Mutating a nanobody against a Barnesiella DUF1573 domain-containing protein

An arginine, long and positively charged, stands out from a loop at this site on the Barnesiella DUF1573 domain-containing protein, on a surface it shares with isoleucines and prolines. The binder is a nanobody of 121 residues. All structures and binding effects here are computed, and none has been tested by experiment.

Target sequence: MKKQLSLLLMLLVSLSLFAGSKGKIAFEATRYDFGYIEESKGVVAHDFEFTNTGKGALIIIDTRSMCGCTASKYSREPIAPGKKGIINVTFDPKGRPGAFRKEIKVYTSAGKSPVKLIVEGVVVPKKQ

Starting nanobody: QVQLQESGGGLVQAGGSLRLSCAASGRTFSIFLMGWYRQAPGKERELVATILSDGDTIYADSVRGRFTIARDNAKNTVYLQMNSLNPEDTAVYYCNAYVQGGNPYLLYPYWGQGTQVTVSS

Computed backbone of the complex, before any changes:
Amino acid sequence: MKKQLSLLLMLLVSLSLFAGSKGKIAFEATRYDFGYIEESKGVVAHDFEFTNTGKGALIIIDTRSMCGCTASKYSREPIAPGKKGIINVTFDPKGRPGAFRKEIKVYTSAGKSPVKLIVEGVVVPKKQ
Amino acid sequence: QVQLQESGGGLVQAGGSLRLSCAASGRTFSIFLMGWYRQAPGKERELVATILSDGDTIYADSVRGRFTIARDNAKNTVYLQMNSLNPEDTAVYYCNAYVQGGNPYLLYPYWGQGTQVTVSS
């Protein structure tokens, strides 16, 4: 009885000691080339896969881009150590013929510096 | 359970300042991170600022240099000092927190009800 109660108390204390650990984000790749895409074919998308390689939970806080032509989707649920997640990035080629290179900043709980993702390609102009 | 209560919103002229507060009640100092989001009519909710458990801060580019997030751990309260306000800052501002439960790998998100900030030209 007393030994089991003491062991349970030690387990509860051990669980609370992990609360302050930080996650660490590691992307499989941070750059994706869509190649040639037709202006008329609509939005293209790519999933950037990452792993939480840290010892604590990882949260995707925000994504930012300089262009309204790009957007990102991601889960706000915490990612446990060793687990994977994705950042789904879209690019809208409408009205944007020619070569492009767009940067997406990914802000996470791992630290104040964002991770930079890049999508690129060449938009083939709409024909008459 | 944890509850978040925002305060400090209101009407202010462009160029003015406001200080928002968000008090967390219920749970203890196991708050993993806290932050502020805002939503203008017809727009998506967007990040304004976050303060991490170690005190590191993250700001949206649109507010960097004008807004400052700070935390008072003794009061379980986060503050947003908003300076040099312009009409584009008009929105409902929401407090957000991730709080550790019993399992150290389980974090639970909480949101306040929001406080209106209106910046007149």

Numbering runs sequentially along each chain and follows no antibody scheme. Mutations are always in the nanobody, and target residues are marked as such. Each trial is compared with the parent sequence, the best design so far. Initially, nanobody F32, L33 and Y98 meet target I59, while L47 and T50 meet target I61, and Y37 and Y98 hydrogen-bond to target R76.

1. Y105->Q makes the nanobody more likely to bind, by the model. The CDR3 tyrosine rests on target P81, whereas the smaller, polar glutamine finds no lasting partner, so the contacts do not explain the gain. The mutation enters the parent sequence.

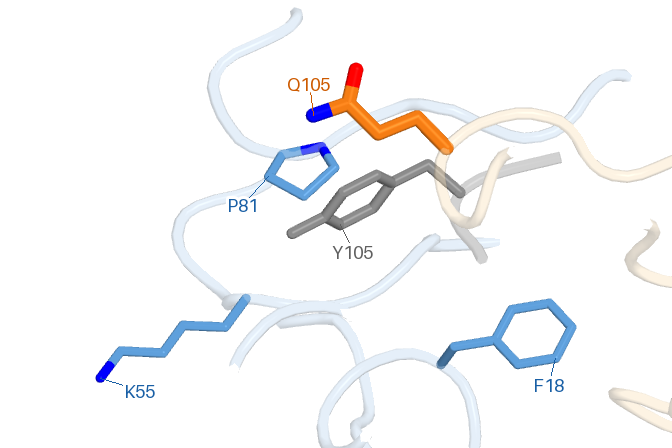
Y105->Q near target F18, K55 and P81, with the old side chain gray, the new one orange and target residues blue. Here and below, any dashes link polar atoms that lie close in one sampled model; the text follows the consensus of the predictions, so the two can differ.

2. P104->R leaves the predicted chance of binding about the same. Neither residue holds a contact with the target from this CDR3 position, which suggests that the added charge has nothing to act on. Proline stays.

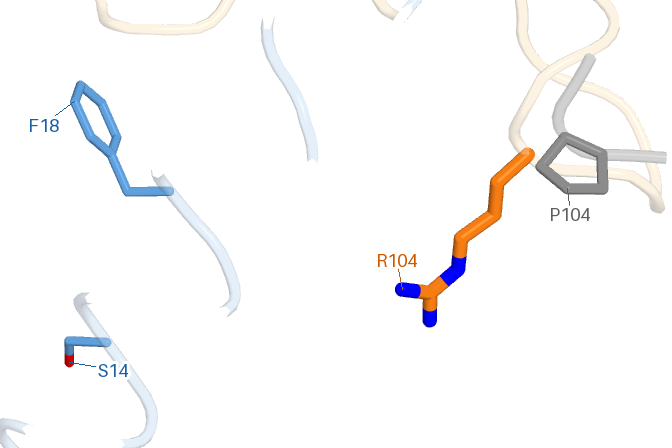
P104->R with target S14 and F18.

3. With I58->L, the model finds binding less likely. The CDR2 isoleucine lies against target Y107 and K112; leucine keeps the first but trades the second for target I61. Nanobody L33 also shifts from target I59 to I61, and L52 leaves target G111. Since the two side chains differ only in branching, shape probably matters here. The parent sequence is unchanged.

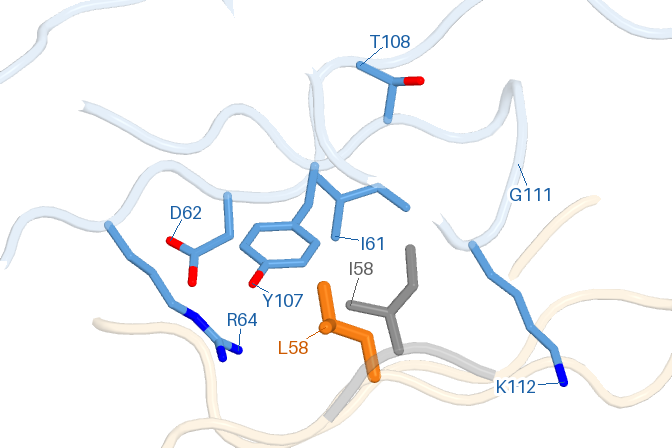
I58->L among target I61, Y107 and K112.

4. T50->W is much less likely to bind, by the model, and is discarded. The small CDR2 threonine sits against target I61, and with tryptophan no reliable complex is obtained. A plausible reading is that the large ring system has no room there.

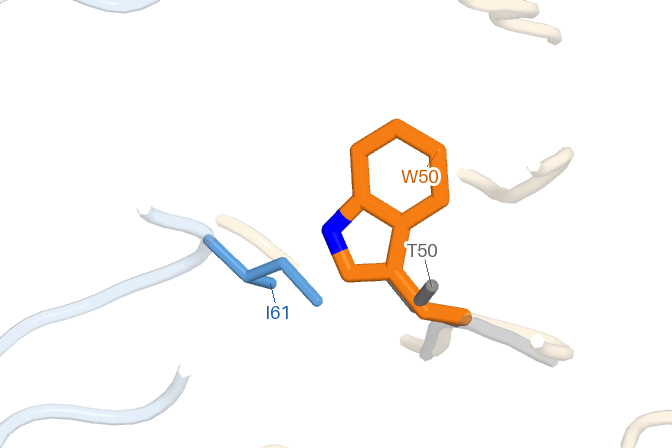
T50->W beside target I61, with the variant overlaid on the parent's pose.

5. Y98->I sharply lowers the modeled likelihood of binding. This CDR3 tyrosine covers target I59 and P78 and hydrogen-bonds to the backbone of target R76. Isoleucine retains only the I59 contact, and nanobody L33 loses its own hold on that residue. The position seems to need the reach of the ring and its polar tip, and tyrosine is kept.

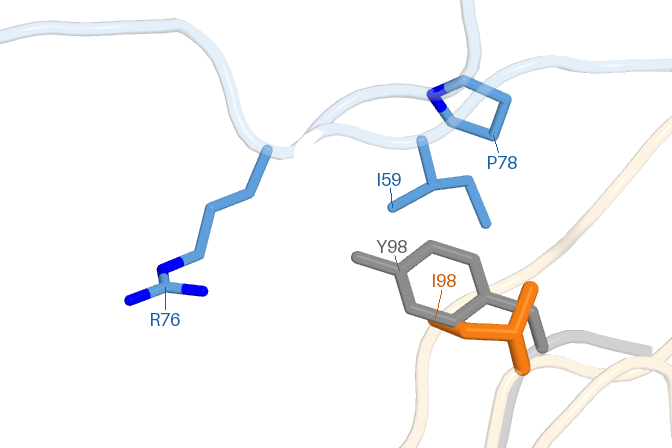
Y98->I facing target I59, R76 and P78.

6. The pair D54->S + I58->V is far less likely to bind, by the model. In CDR2, serine gives up the salt bridge to target K22, while valine exchanges target K112 for I61, as leucine did. Nanobody L52 again parts from target G111. The cost cannot be divided between the mutations, and neither is retained.

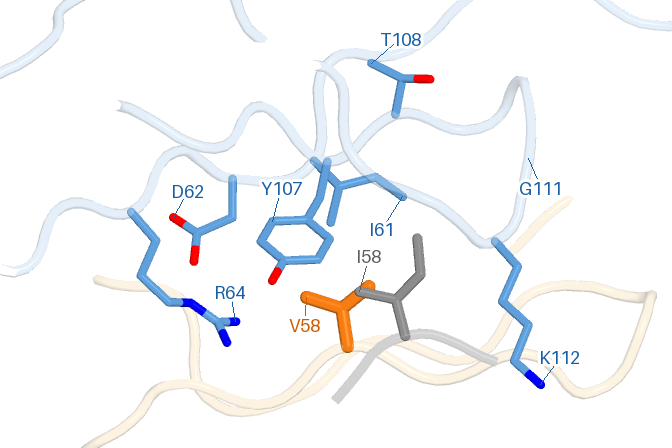
I58->V with target I61, Y107 and K112.

7. For I58->Y + Q100->G, predicted binding becomes much less likely. Tyrosine spreads over target I61, D62, R64 and Y107 and hydrogen-bonds to D62 and R64, but the target K112 contact goes, as do those of nanobody L33 with target I59 and L52 with target G111. CDR3 position 100 has no stable partner in either form, though glycine may loosen the loop. New hydrogen bonds do not guarantee a better design, and the pair is dropped.

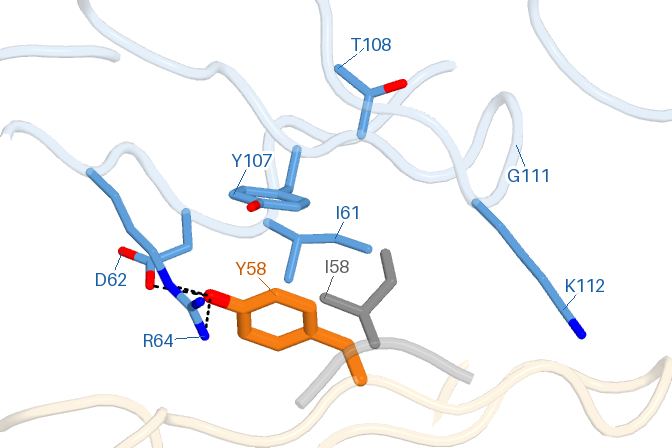
I58->Y alongside target D62, R64 and Y107.

8. F29->S + I58->Y + Q100->G + Q105->Y also leaves the nanobody far less likely to bind, by the model. It adds a CDR1 change and the original tyrosine 105 to the preceding pair. Of the replaced residues only I58 consistently touches the target, and the variant has no dependable pose from which to infer a cause. The parent sequence stands.

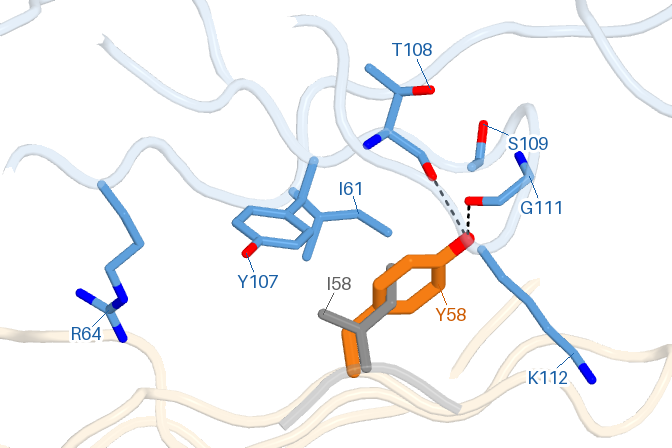
I58->Y near target I61, R64, Y107 and K112.

9. The model rates F32->Y + L52->I + Y59->F + L107->S less likely to bind. In CDR1, Y32 keeps target A57 and I59, adds S109 and hydrogen-bonds to the A57 backbone. In CDR2, I52 still meets target S109 and G111, and F59 preserves a backbone hydrogen bond to target R64. The evident loss is in CDR3, where L107 lay on target A57 and P78 and serine only grazes P78. That lost nonpolar cover may be responsible, but it is not tested alone. The set is rejected.

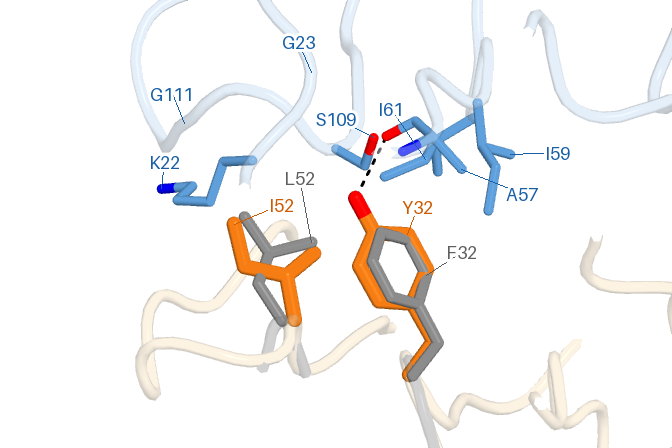
F32->Y and L52->I with target A57, I59, S109 and G111.

10. S30->G + P109->L is more likely to bind, by the model, and becomes the parent sequence. CDR1 position 30 stays clear of the target. In CDR3, leucine reaches target R76 where proline made no steady contact, while nanobody L52 lets go of target S109. An arginine's hydrocarbon stem can suit a leucine, although the gain belongs to the pair.

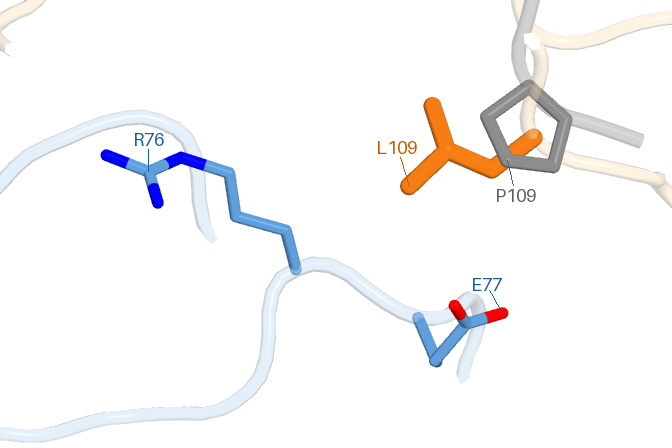
P109->L next to target R76 and E77.

11. After L33->W + T57->E, modeled binding is much less likely. In CDR1, tryptophan presses on target I59, I61 and S109, which leucine only brushes; in CDR2, glutamate loses threonine's faint contact with target K112. Nanobody D56 gains a salt bridge to target K112 and L109 reaches target E77, but F32 leaves target I59, and L47 and T50 leave target I61. The bulky ring may displace its neighbors. Both mutations are set aside.

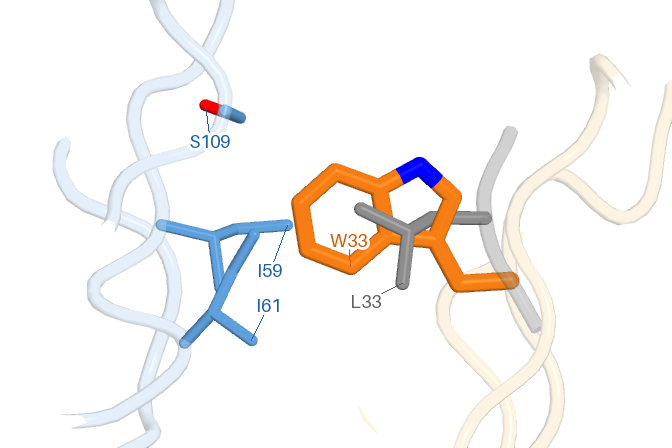
L33->W against target I59, I61 and S109.

12. T50->P reduces the likelihood of binding, by the model. Proline still touches target I61, and nanobody F32 and L107 pick up target S109 and I59, respectively. However, L47 loses target I61, L52 loses target G111, and the D54 salt bridge to target K22 breaks. Proline, which lacks a backbone NH, may distort the strand leading into CDR2. Threonine remains.

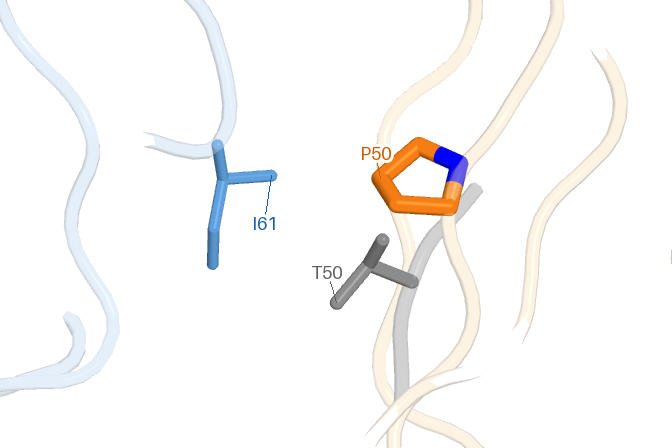
T50->P beside target I61.

13. L33->R + T50->I + D54->N + I58->A is predicted to be far less likely to bind. It puts a charge near target I59 and I61, enlarges position 50, neutralizes the partner of target K22 and shortens the side chain that meets target I61 and Y107. No credible pose emerges to distinguish these effects, and nothing is carried forward.

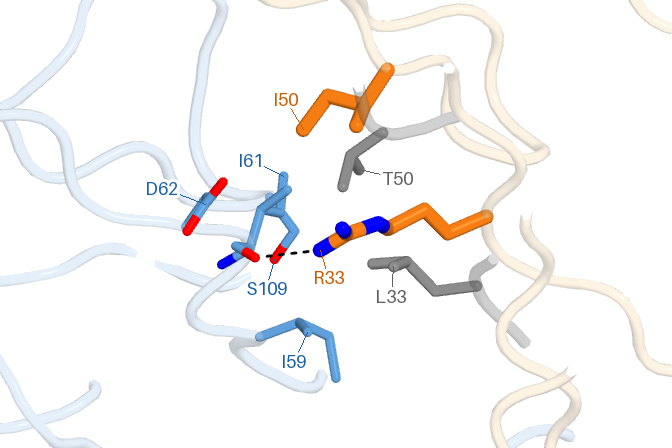
L33->R and T50->I near target I59, I61, D62 and S109.

14. With G30->S + I58->Y + Q105->Y + L109->Q, binding is less likely, by the model. Y58 again hydrogen-bonds to target D62 and R64. Y105 touches target K55 as well as P81, which glutamine reaches in this parent, and S30 has no partner. Q109 swaps leucine's contact with target R76 for a hydrogen bond to target E77. Despite further contacts gained nearby, nanobody T50 loses target I61 and L52 loses target G111. Undoing earlier gains may contribute, and the parent sequence is retained.

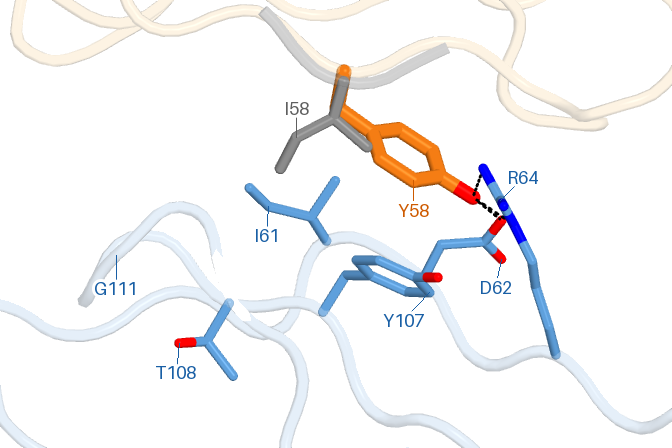
I58->Y among target I61, D62, R64 and Y107.

15. L33->T + T50->V makes predicted binding much less likely and is not kept. Both positions face target I61; the first becomes shorter and more polar, while the second loses its hydroxyl at nearly constant size. The complex cannot be placed reliably, so the cause remains open.

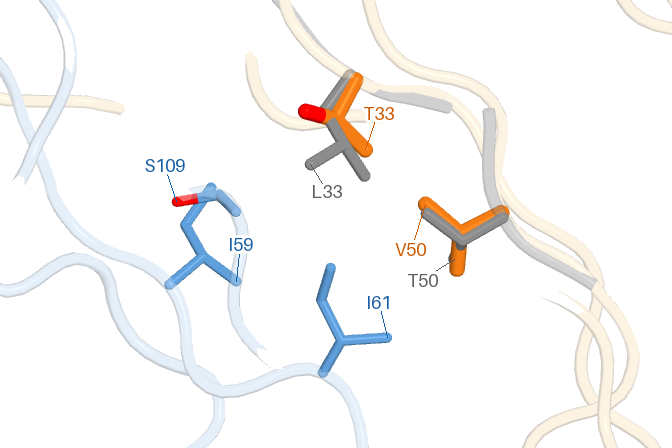
L33->T and T50->V with target I59, I61 and S109, the variant overlaid on the parent's pose.

16. L52->F is about as likely to bind as the parent sequence, by the model. The CDR2 ring meets target I61 and S109 instead of G111. Nanobody L33 gains target I61 as L47 and T50 lose it, and a D56 salt bridge to target K112 appears as that of D54 to target K22 disappears. These exchanges may roughly cancel. Leucine stays.

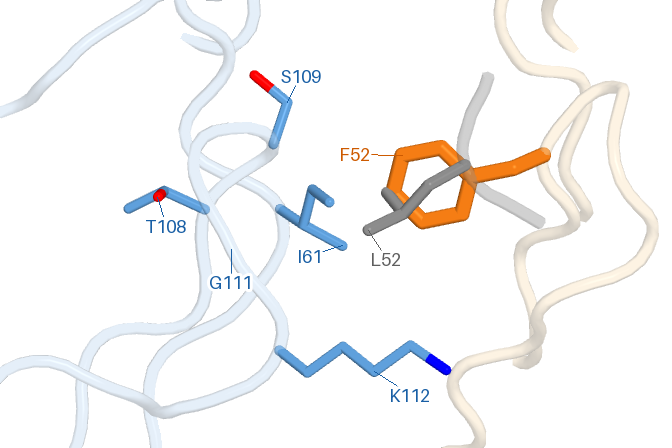
L52->F near target I61, S109 and G111.

17. By the model, L52->N + D54->E + D56->W + Y108->R is more likely to bind, and it becomes the parent sequence. N52 and E54 give up target G111 and K22, and CDR3 position 108 remains without a partner. In CDR2, W56 takes over aspartate's contact with target K112, and an aromatic face can suit a lysine's stem and charge. Nanobody F32, L33 and Q105 gain target S109, I61 and K55, respectively, while L47 leaves target I61 and I58 leaves target Y107. No single mutation can be credited.

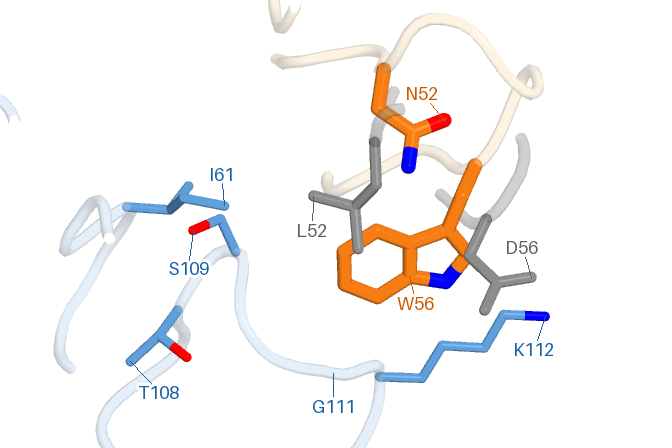
L52->N and D56->W with target I61, G111 and K112.

18. L33->P + L106->F is far less likely to bind, by the model, and is rejected. L33 now lies on target I59 and I61, whereas L106 in CDR3 only skims target A80. Proline could remove that packing and strain the backbone, but without a trustworthy pose this is conjecture.

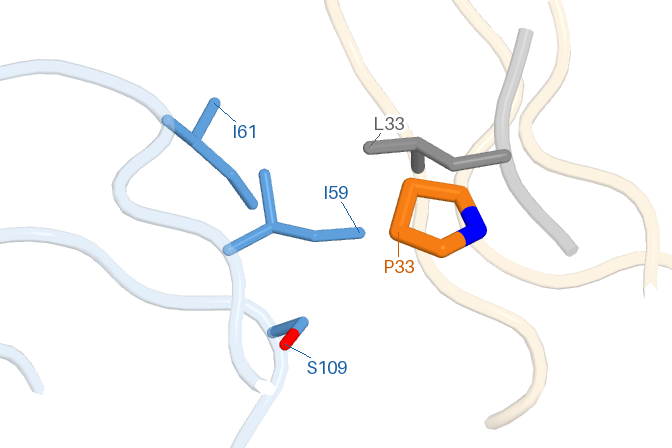
L33->P near target I59, I61 and S109.

The best design comes from trial 17 and is predicted to be far more likely to bind than the start, with a confidently modeled interface. It carries S30->G + L52->N + D54->E + D56->W + Y105->Q + Y108->R + P109->L.

Final nanobody: QVQLQESGGGLVQAGGSLRLSCAASGRTFGIFLMGWYRQAPGKERELVATINSEGWTIYADSVRGRFTIARDNAKNTVYLQMNSLNPEDTAVYYCNAYVQGGNPQLLRLYWGQGTQVTVSS

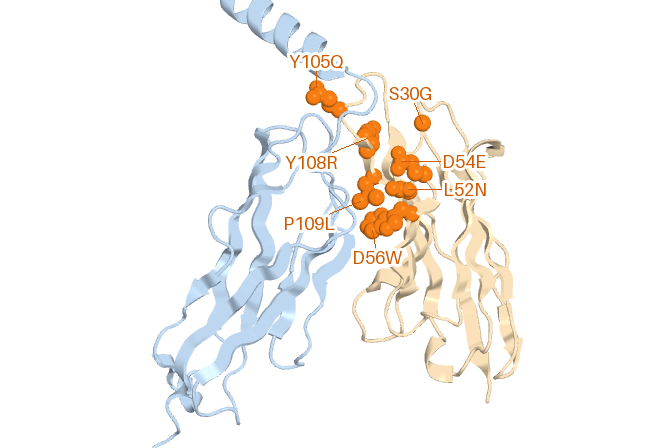
The final complex, with the target pale blue, the nanobody pale orange and side chains that differ from the start as orange spheres.

The predictions favor closely fitting side chains over target I59 and I61: nanobody F32, L33 and I58, with a small threonine at 50. They favor tyrosine at 98, which spans target I59 and P78 and hydrogen-bonds to the R76 backbone. The evidence is most direct at positions 50, 58 and 98, where single mutations lower predicted binding; every replacement of L33 also fares badly, but always alongside other mutations.

Around this center, the best model lays nanobody Y37, L109 and W111 against target R76, leucine 107 on target A57 and P78, and tryptophan 56 on target K112. Polar Q105 hydrogen-bonds to the backbone of target K55, and nanobody D61 forms a salt bridge with target R64, although the nanobody's own R64 brings a like charge close by. Position 52 tolerates change, and the salt bridge to target K22 appears dispensable. The predictions argue against bulk or proline at 50, removing the ring at 98, and reshaping 58, even when that adds hydrogen bonds.